# Redesigning a minibinder for an AraC effector-binding domain-containing protein

The target was an AraC effector-binding domain-containing protein from Actinomycetes.

Target sequence: MPKIIDLPARPYVGIRRTITMTTFGLVADRIAGLIGWLAERGVSPADAPFLRYDSINMPEDRLVVQAGVPVATPVAGEGDIFADVLPAGRYVTESHHGHPDQLAGVISGMLAWGDEQGLAWDMTEKDGTEHWGCRLELYRTNPMVEPDPNNWDTDLQFRLA

Starting binder: SYEDFGYVAYILMARPEKEYRKDNIRAIFDEGELTIEMAEEFIEFAQYQKDNSDDDDKDFYSDLLEFLQDLYDELKQ

Predicted complex (target, then binder):
Amino acid sequence: MPKIIDLPARPYVGIRRTITMTTFGLVADRIAGLIGWLAERGVSPADAPFLRYDSINMPEDRLVVQAGVPVATPVAGEGDIFADVLPAGRYVTESHHGHPDQLAGVISGMLAWGDEQGLAWDMTEKDGTEHWGCRLELYRTNPMVEPDPNNWDTDLQFRLA
Amino acid sequence: SYEDFGYVAYILMARPEKEYRKDNIRAIFDEGELTIEMAEEFIEFAQYQKDNSDDDDKDFYSDLLEFLQDLYDELKQ
Repeated sequence: MPKIIDLPARPYVGIRRTITMTTFGLVADRIAGLIGWLAERGVSPADAPFLRYDSINMPEDRLVVQAGVPVATPVAGEGDIFADVLPAGRYVTESHHGHPDQLAGVISGMLAWGDEQGLAWDMTEKDGTEHWGCRLELYRTNPMVEPDPNNWDTDLQFRLA
Repeated sequence: SYEDFGYVAYILMARPEKEYRKDNIRAIFDEGELTIEMAEEFIEFAQYQKDNSDDDDKDFYSDLLEFLQDLYDELKQ
């Protein structure tokens, strides 16, 4: 069930890649590396790791996506790892318990719900490309600890304008 | 705890639509980002899913296991 919550600014470290629908692995595989990089600096993740969708162009099969790990206090970036802050604001949120194959339907339902409520997404569309202010998928379940994807928890957080 | 979040292997294998799953794994391999340890964990996950899935999905995971074994053998060369 979608709901609206206020979220504070949240510092994180991330890596950004341009991918396609068949190459999400190129950004998602960086989550473990980010956690290891933080551990070398004595820093624990403050919250679940995430994918952040900067832009989505489905006609050209091109997405700009970040892998990110929240931190309690800002951590300086290095090389391809950058420091940034998830923007404060109102978010439509939904928690999904179940197989990730269901996420496309959950996302479609959440977007339709927001439109039916008359909400404005923090998104602008230009030339077939959607540019999102903050559109997140947060992975609450470590697959190495819970290998049954029917028991996974995934949070969606889509910022409103 | 999130400190133990070692691999996103199952996200790669479960998050994308099944038609793209091999391509996602192949992309990691082609970029030189698939380690032997990652491949072993992917195989373990696919085996777990095969053993615990309904009949409809067992064929998918059997096929995925063969694909992963081939990549693993390539990594060990």

All structures and binding effects here were computed rather than measured, so they are best read as plausible guesses.

## 1. F5S/Y7W/A9V

In the binder's first helix, Phe5 grazed target Ala32, Tyr7 skimmed target Asn142 and Pro143, and Ala9 had no consistent partner. The calculation favored the variant over the starting design, and all three substitutions were kept.

Trp7 settled against target Ile31, Ile35 and Pro49, while Ser5 and Val9 made no lasting contact. Binder Ile12's position, still leucine here, gained target Phe24, as did Arg15. Covering a hydrophobic patch with the indole probably helped, though its share was not isolated.

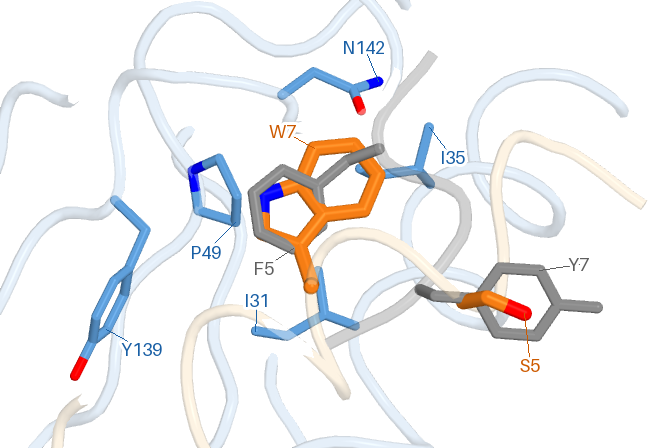
Y7W and F5S near target Ile31, Ile35 and Pro49, with the old binder overlaid on the new pose, old side chains gray, new ones orange and target residues blue. Throughout, dashed lines are the polar contacts of just the one model drawn; the text counts only contacts that most of the models share.

## 2. Y10A/A14S

Binder Tyr10 lay against target Tyr139, Thr141, Pro143 and Trp152 and hydrogen-bonded to Thr154 and the Asp153 backbone; binder Ala14 touched target Pro100. Predicted binding was stronger, making this the best design so far.

Ala10 retained only target Pro143, Ser14 met target Tyr139, and binder Trp7, Val9 and Arg15 gained contacts. Removing the bulky ring may have let the helix seat better.

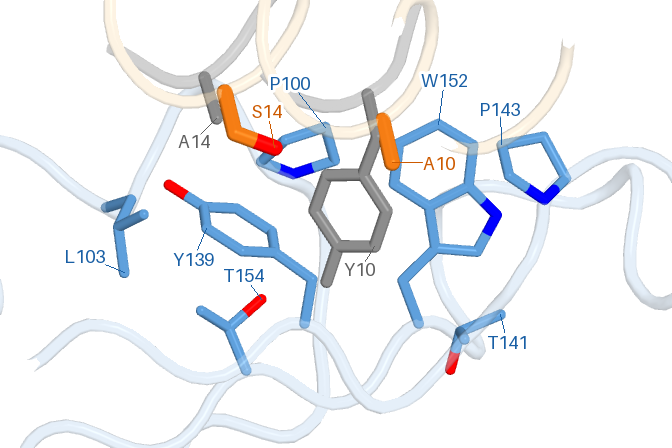
Y10A and A14S beside target Pro100, Tyr139, Pro143 and Trp152.

## 3. W7Y/S14M

Binder Trp7 spanned the target from Ile31, Ile35 and Pro49 to Tyr139, Thr141 and Asn142, and Ser14 also touched target Tyr139. The pair was computed to be strongly unfavorable.

Tyr7 lost target Ile35 and Thr141, and Met14 traded target Tyr139 for Pro100. The smaller ring probably filled its site less well, although methionine may have added to the cost.

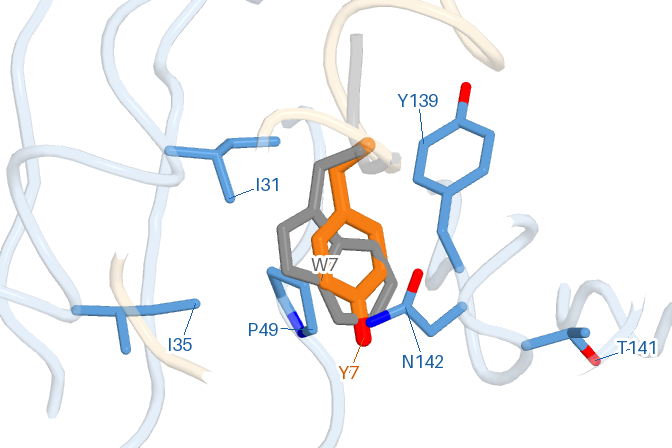
W7Y among target Ile31, Ile35, Pro49 and Thr141.

## 4. V8I/S14A/R15K

Binder Val8 brushed target Ala28 and Asp29, and Ser14 rested on target Tyr139. Arg15 lay against target Phe24, with a hydrogen bond to Tyr53 and a salt bridge to Glu137. These substitutions were expected to reduce affinity sharply.

Ile8 packed more firmly, but Ala14 hardly reached the target. Lys15 kept the salt bridge and lost target Tyr53, hinting that charge alone could not replace arginine's broad hydrogen-bonding group.

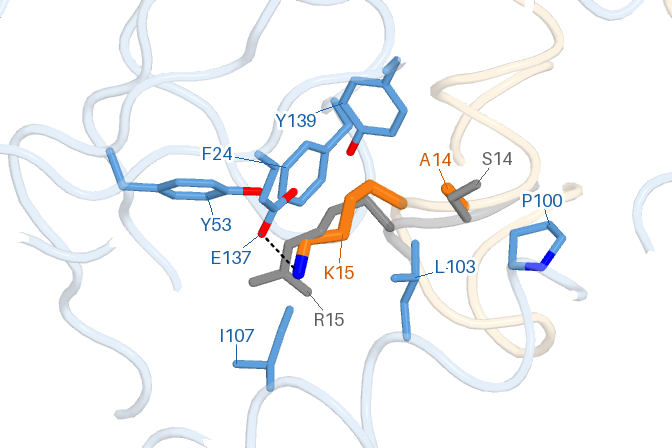
R15K and S14A near target Phe24, Tyr53, Glu137 and Tyr139.

## 5. V8A/Q49M

Val8 sat loosely by target Ala28 and Asp29, while Gln49, in the binder's third helix, hydrogen-bonded to target His99 and touched Pro149. Predicted binding was much weaker.

Ala8 remained a glancing contact, and Met49 kept only target Pro149. Losing the amide's hydrogen bond could have mattered, as could the reduced bulk at position 8.

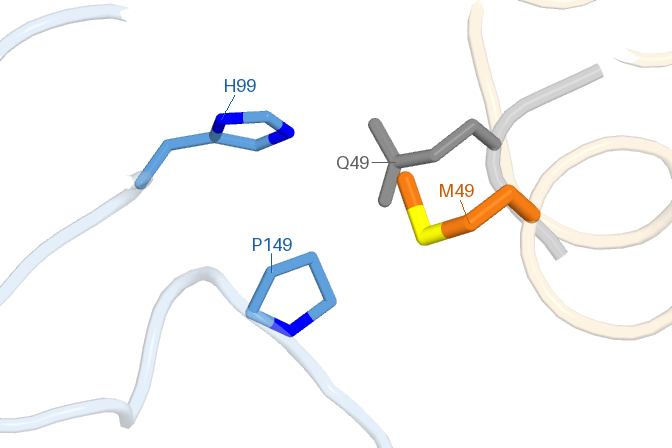
Q49M beside target His99 and Pro149.

## 6. A10L/E17L/F45W

Binder Ala10 touched target Pro143, Glu17 touched target Ala104, and Phe45 covered target Pro149 and Trp152. The calculation heavily disfavored the combination.

Leu10 reached target Tyr139 and Trp152, Leu17 only grazed target Met21, and Trp45 kept the same partners. Binder Val9 and Arg15 lost packing, so renewed bulk at position 10 may have displaced the helix.

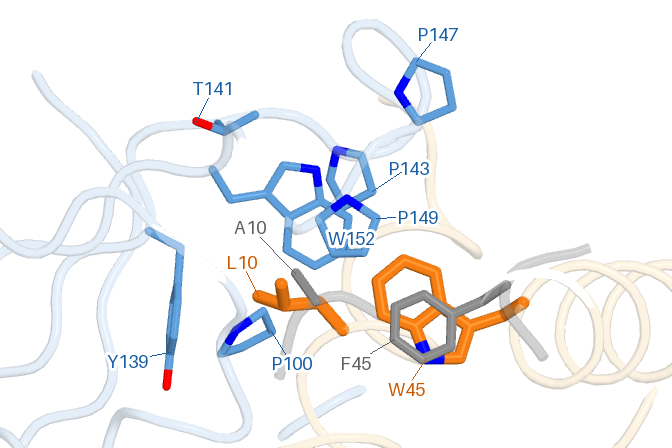
A10L and F45W near target Tyr139, Pro143, Pro149 and Trp152.

## 7. R15Y

Arg15, in the loop after the binder's first helix, engaged target Phe24, Tyr53 and Glu137. This single substitution was predicted to diminish binding greatly.

Tyr15 packed against target Met21, Phe24 and Tyr53 but made neither the salt bridge nor the hydrogen bond. Aromatic packing apparently could not make up for those polar interactions.

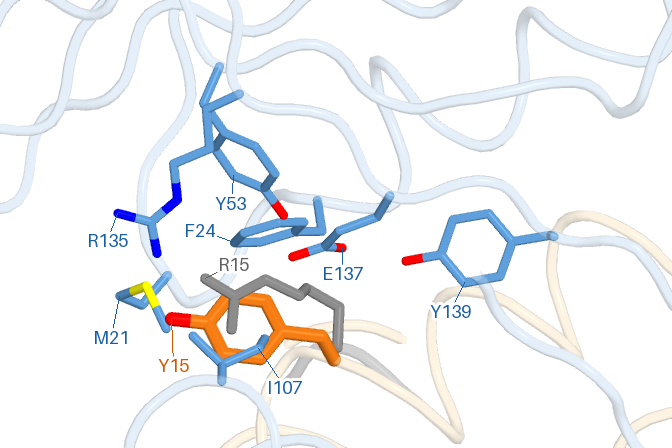
R15Y among target Met21, Phe24, Tyr53 and Glu137.

## 8. V8A/E33K

Binder Val8 lightly touched target Ala28 and Asp29, and the binder's loop residue Glu33 held a like charge near that aspartate. The variant was computed to be unfavorable.

Lys33 removed the repulsion but scarcely reached target Asp29, and Ala8 stayed marginal. Lysine may have been poorly suited to the neighboring target Arg30, or trimming valine may have carried the cost.

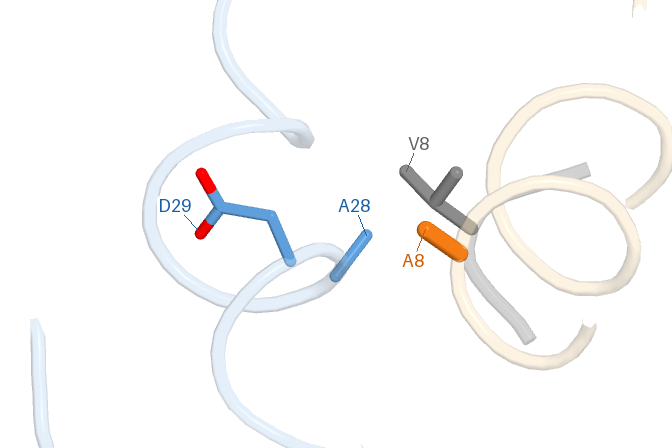
V8A opposite target Ala28 and Asp29.

## 9. M13F/Y20N

Binder Met13 skimmed target Pro100 and Asp101, while Tyr20, in the second helix, leaned on target Met21. Together the substitutions were expected to reduce affinity.

Phe13 only brushed target Pro100, and Asn20 shifted to target Thr22. Binder Asn24 gained hydrogen bonds there, but the lost packing against target Met21, Phe24 and Tyr53 perhaps outweighed them.

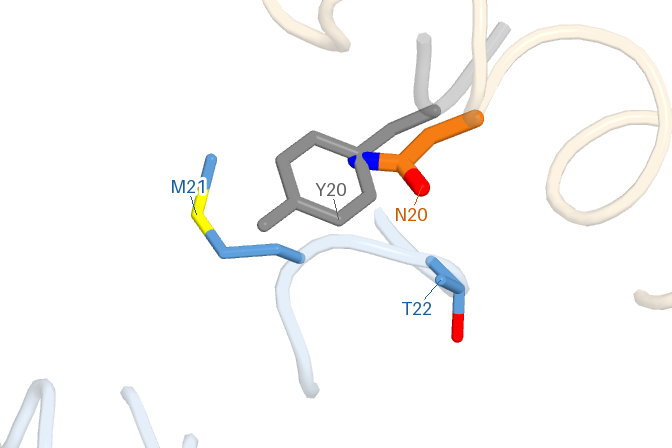
Y20N beside target Met21 and Thr22.

## 10. E3L/A10N

Binder Glu3 hydrogen-bonded through its backbone to target Asn142, and Ala10 sat on target Pro143. Predicted binding came out weaker.

Leu3 preserved the backbone bond. Asn10 added target Tyr139, Trp152 and a hydrogen bond to the Thr141 backbone. Extra contacts at position 10 again accompanied a poorer result, consistent with limited room there.

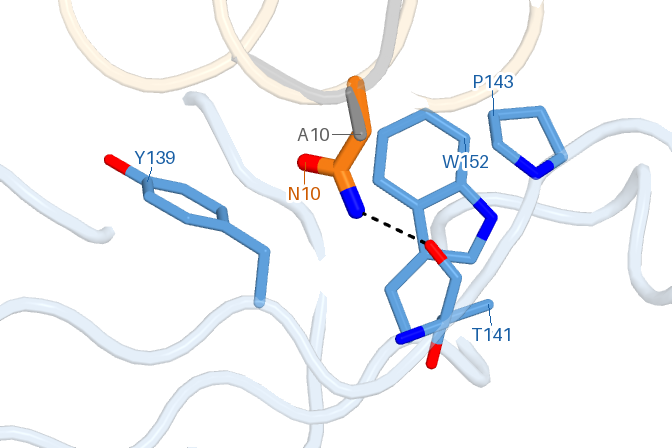
A10N near target Tyr139, Thr141, Pro143 and Trp152.

## 11. V8A/M13F/E33F

Binder Val8 and Glu33 lay near target Asp29, and Met13 grazed target Pro100 and Asp101. This set was strongly disfavored by the calculation.

None of the new side chains packed firmly, and binder Lys18 lost its packing against target Asp101. Both phenylalanines probably added hydrophobic surface with little to bury it against.

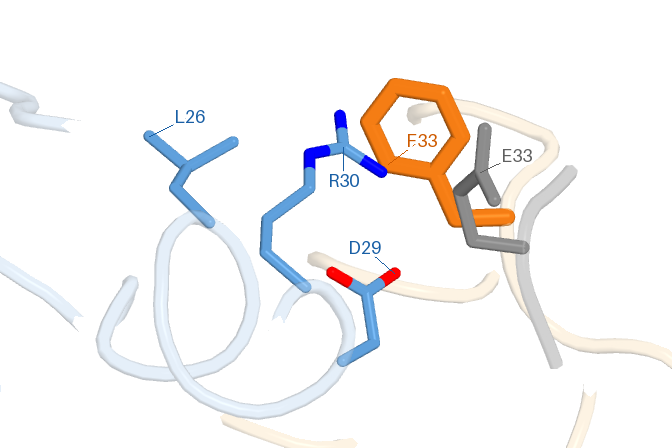
E33F near target Leu26, Asp29 and Arg30.

## 12. E33D

Binder Glu33 still faced the like charge of target Asp29. Shortening it was predicted to boost binding, and the variant became the best design so far.

Asp33 remained near target Asp29 but formed a salt bridge with Arg30. Elsewhere, binder Asp4 and Ile11 gained target Ile35 and Ile31, respectively. The shorter side chain may have positioned its carboxylate at a lower cost in flexibility.

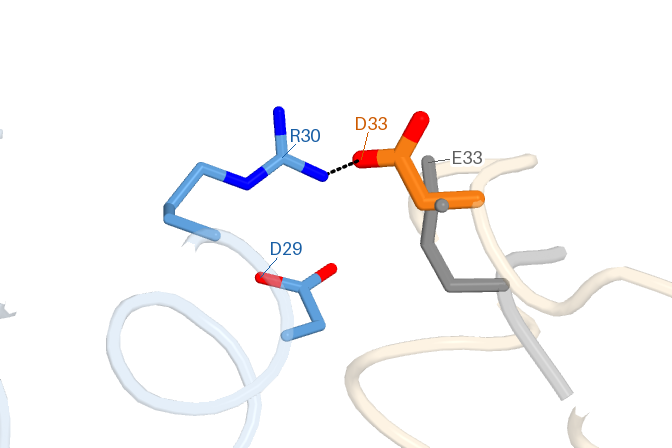
E33D beside target Asp29 and Arg30.

## 13. W7Y/S14A

Binder Trp7 now contacted target Ile31, Ile35, Pro49 and Arg140 through Asn142, with Ser14 still on target Tyr139. Predicted binding was far weaker with these substitutions.

Tyr7 gave up target Ile31 and Arg140, whereas Ala14 kept target Tyr139 and added Pro100. That pattern pointed tentatively to the smaller ring.

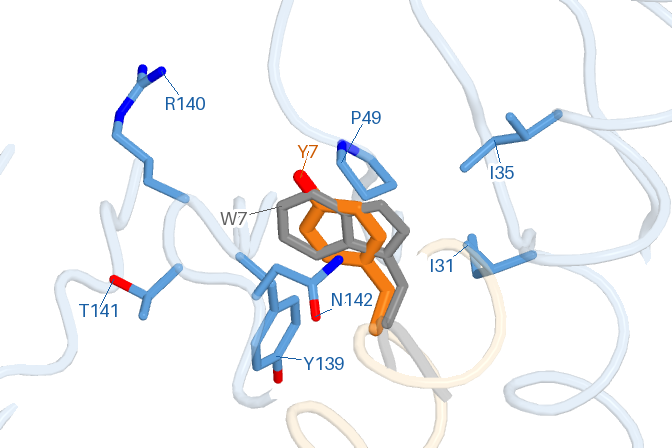
W7Y among target Ile31, Ile35, Pro49 and Arg140.

## 14. W7Y/D33E

Binder Trp7 linked the target's Ile31 patch to its Asn142 loop, and Asp33 paired with target Arg30. Restoring both starting residues was computed to be unfavorable.

Tyr7 gained target Tyr139 but lost Arg140 and Thr141. Glu33 kept the salt bridge, which therefore did not require aspartate, leaving poorer packing along the first helix as the likelier cause.

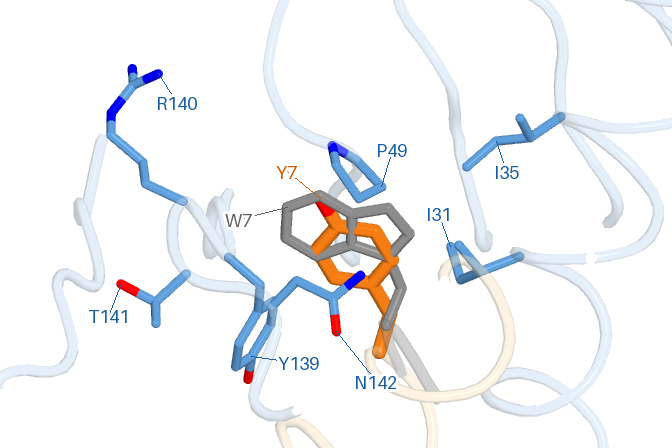
W7Y near target Tyr139, Arg140, Thr141 and Asn142.

## 15. G6L/R15L

Binder Gly6 hardly touched target Asn142 and Pro143, while Arg15 held target Phe24, Tyr53 and Glu137. The two leucines were predicted to diminish binding.

Leu6 found target Met144, but Leu15 retained only target Phe24. Added hydrophobic contact again seemed a poor exchange for arginine's polar bonds.

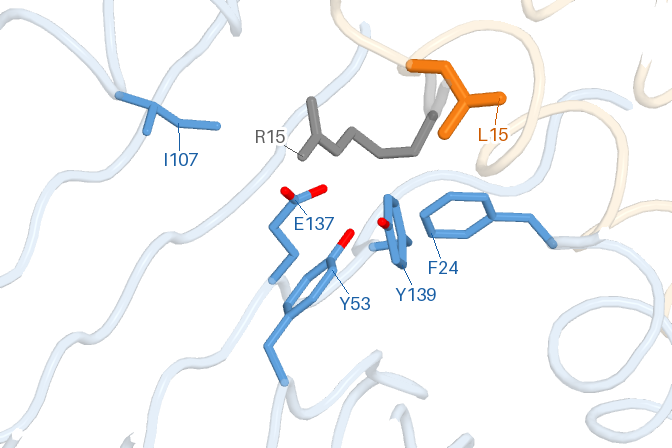
R15L beside target Phe24, Tyr53 and Glu137.

## 16. L12I/E41A

Binder Leu12 lay across target Phe24, Gly25 and Ala28, and Glu41, in the third helix, touched target Met144. The pair was expected to enhance affinity and was kept.

Ile12 held target Phe24 and Ala28, Ala41 stayed on target Met144, and binder Arg15 gained a hydrogen bond to target Tyr139. Alanine may suit methionine better than a carboxylate does, but the contacts did not clearly explain the gain.

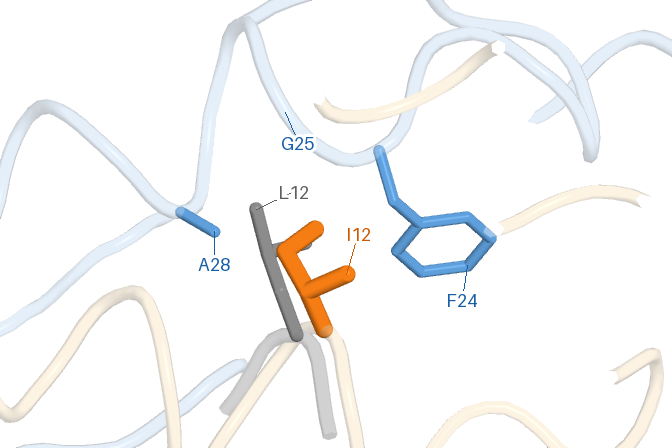
L12I against target Phe24, Gly25 and Ala28.

## What this target wants from a binder

The best design overall was variant 16, carrying F5S/Y7W/A9V/Y10A/L12I/A14S/E33D/E41A. Its interface was confidently modelled, and its predicted binding was much stronger than the starting design's.

Final binder: SYEDSGWVVAIIMSRPEKEYRKDNIRAIFDEGDLTIEMAEAFIEFAQYQKDNSDDDDKDFYSDLLEFLQDLYDELKQ

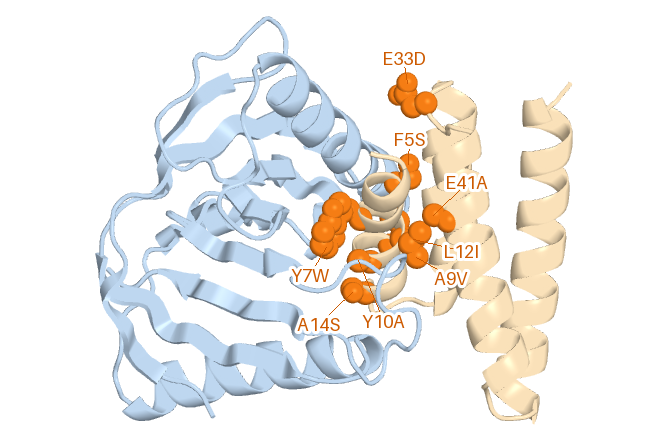
The final complex, with the target pale blue, the binder pale orange and side chains that differ from the start as orange spheres.

Along the binder's first helix, the predictions favored tryptophan at 7 against target Ile31 and Pro49, small residues at 10 and 14, and branched aliphatic residues at 8 and 12 near target Ala28. All these preferences were inferred from combined substitutions. Single substitutions supported arginine at 15, bonding to target Tyr53 and Glu137, and aspartate at 33 beside target Arg30. Binder Tyr20 and Asn24 on the target's Met21 loop, and Phe45, Tyr48 and Gln49 around target Pro147 to Trp152, extended the interface but were never tested alone.

The predictions argued against shrinking Trp7, enlarging Ala10, replacing Arg15, or putting phenylalanine at peripheral positions 13 and 33. They favored side chains sized to their sites, with polar partners preserved, over simply adding contacts.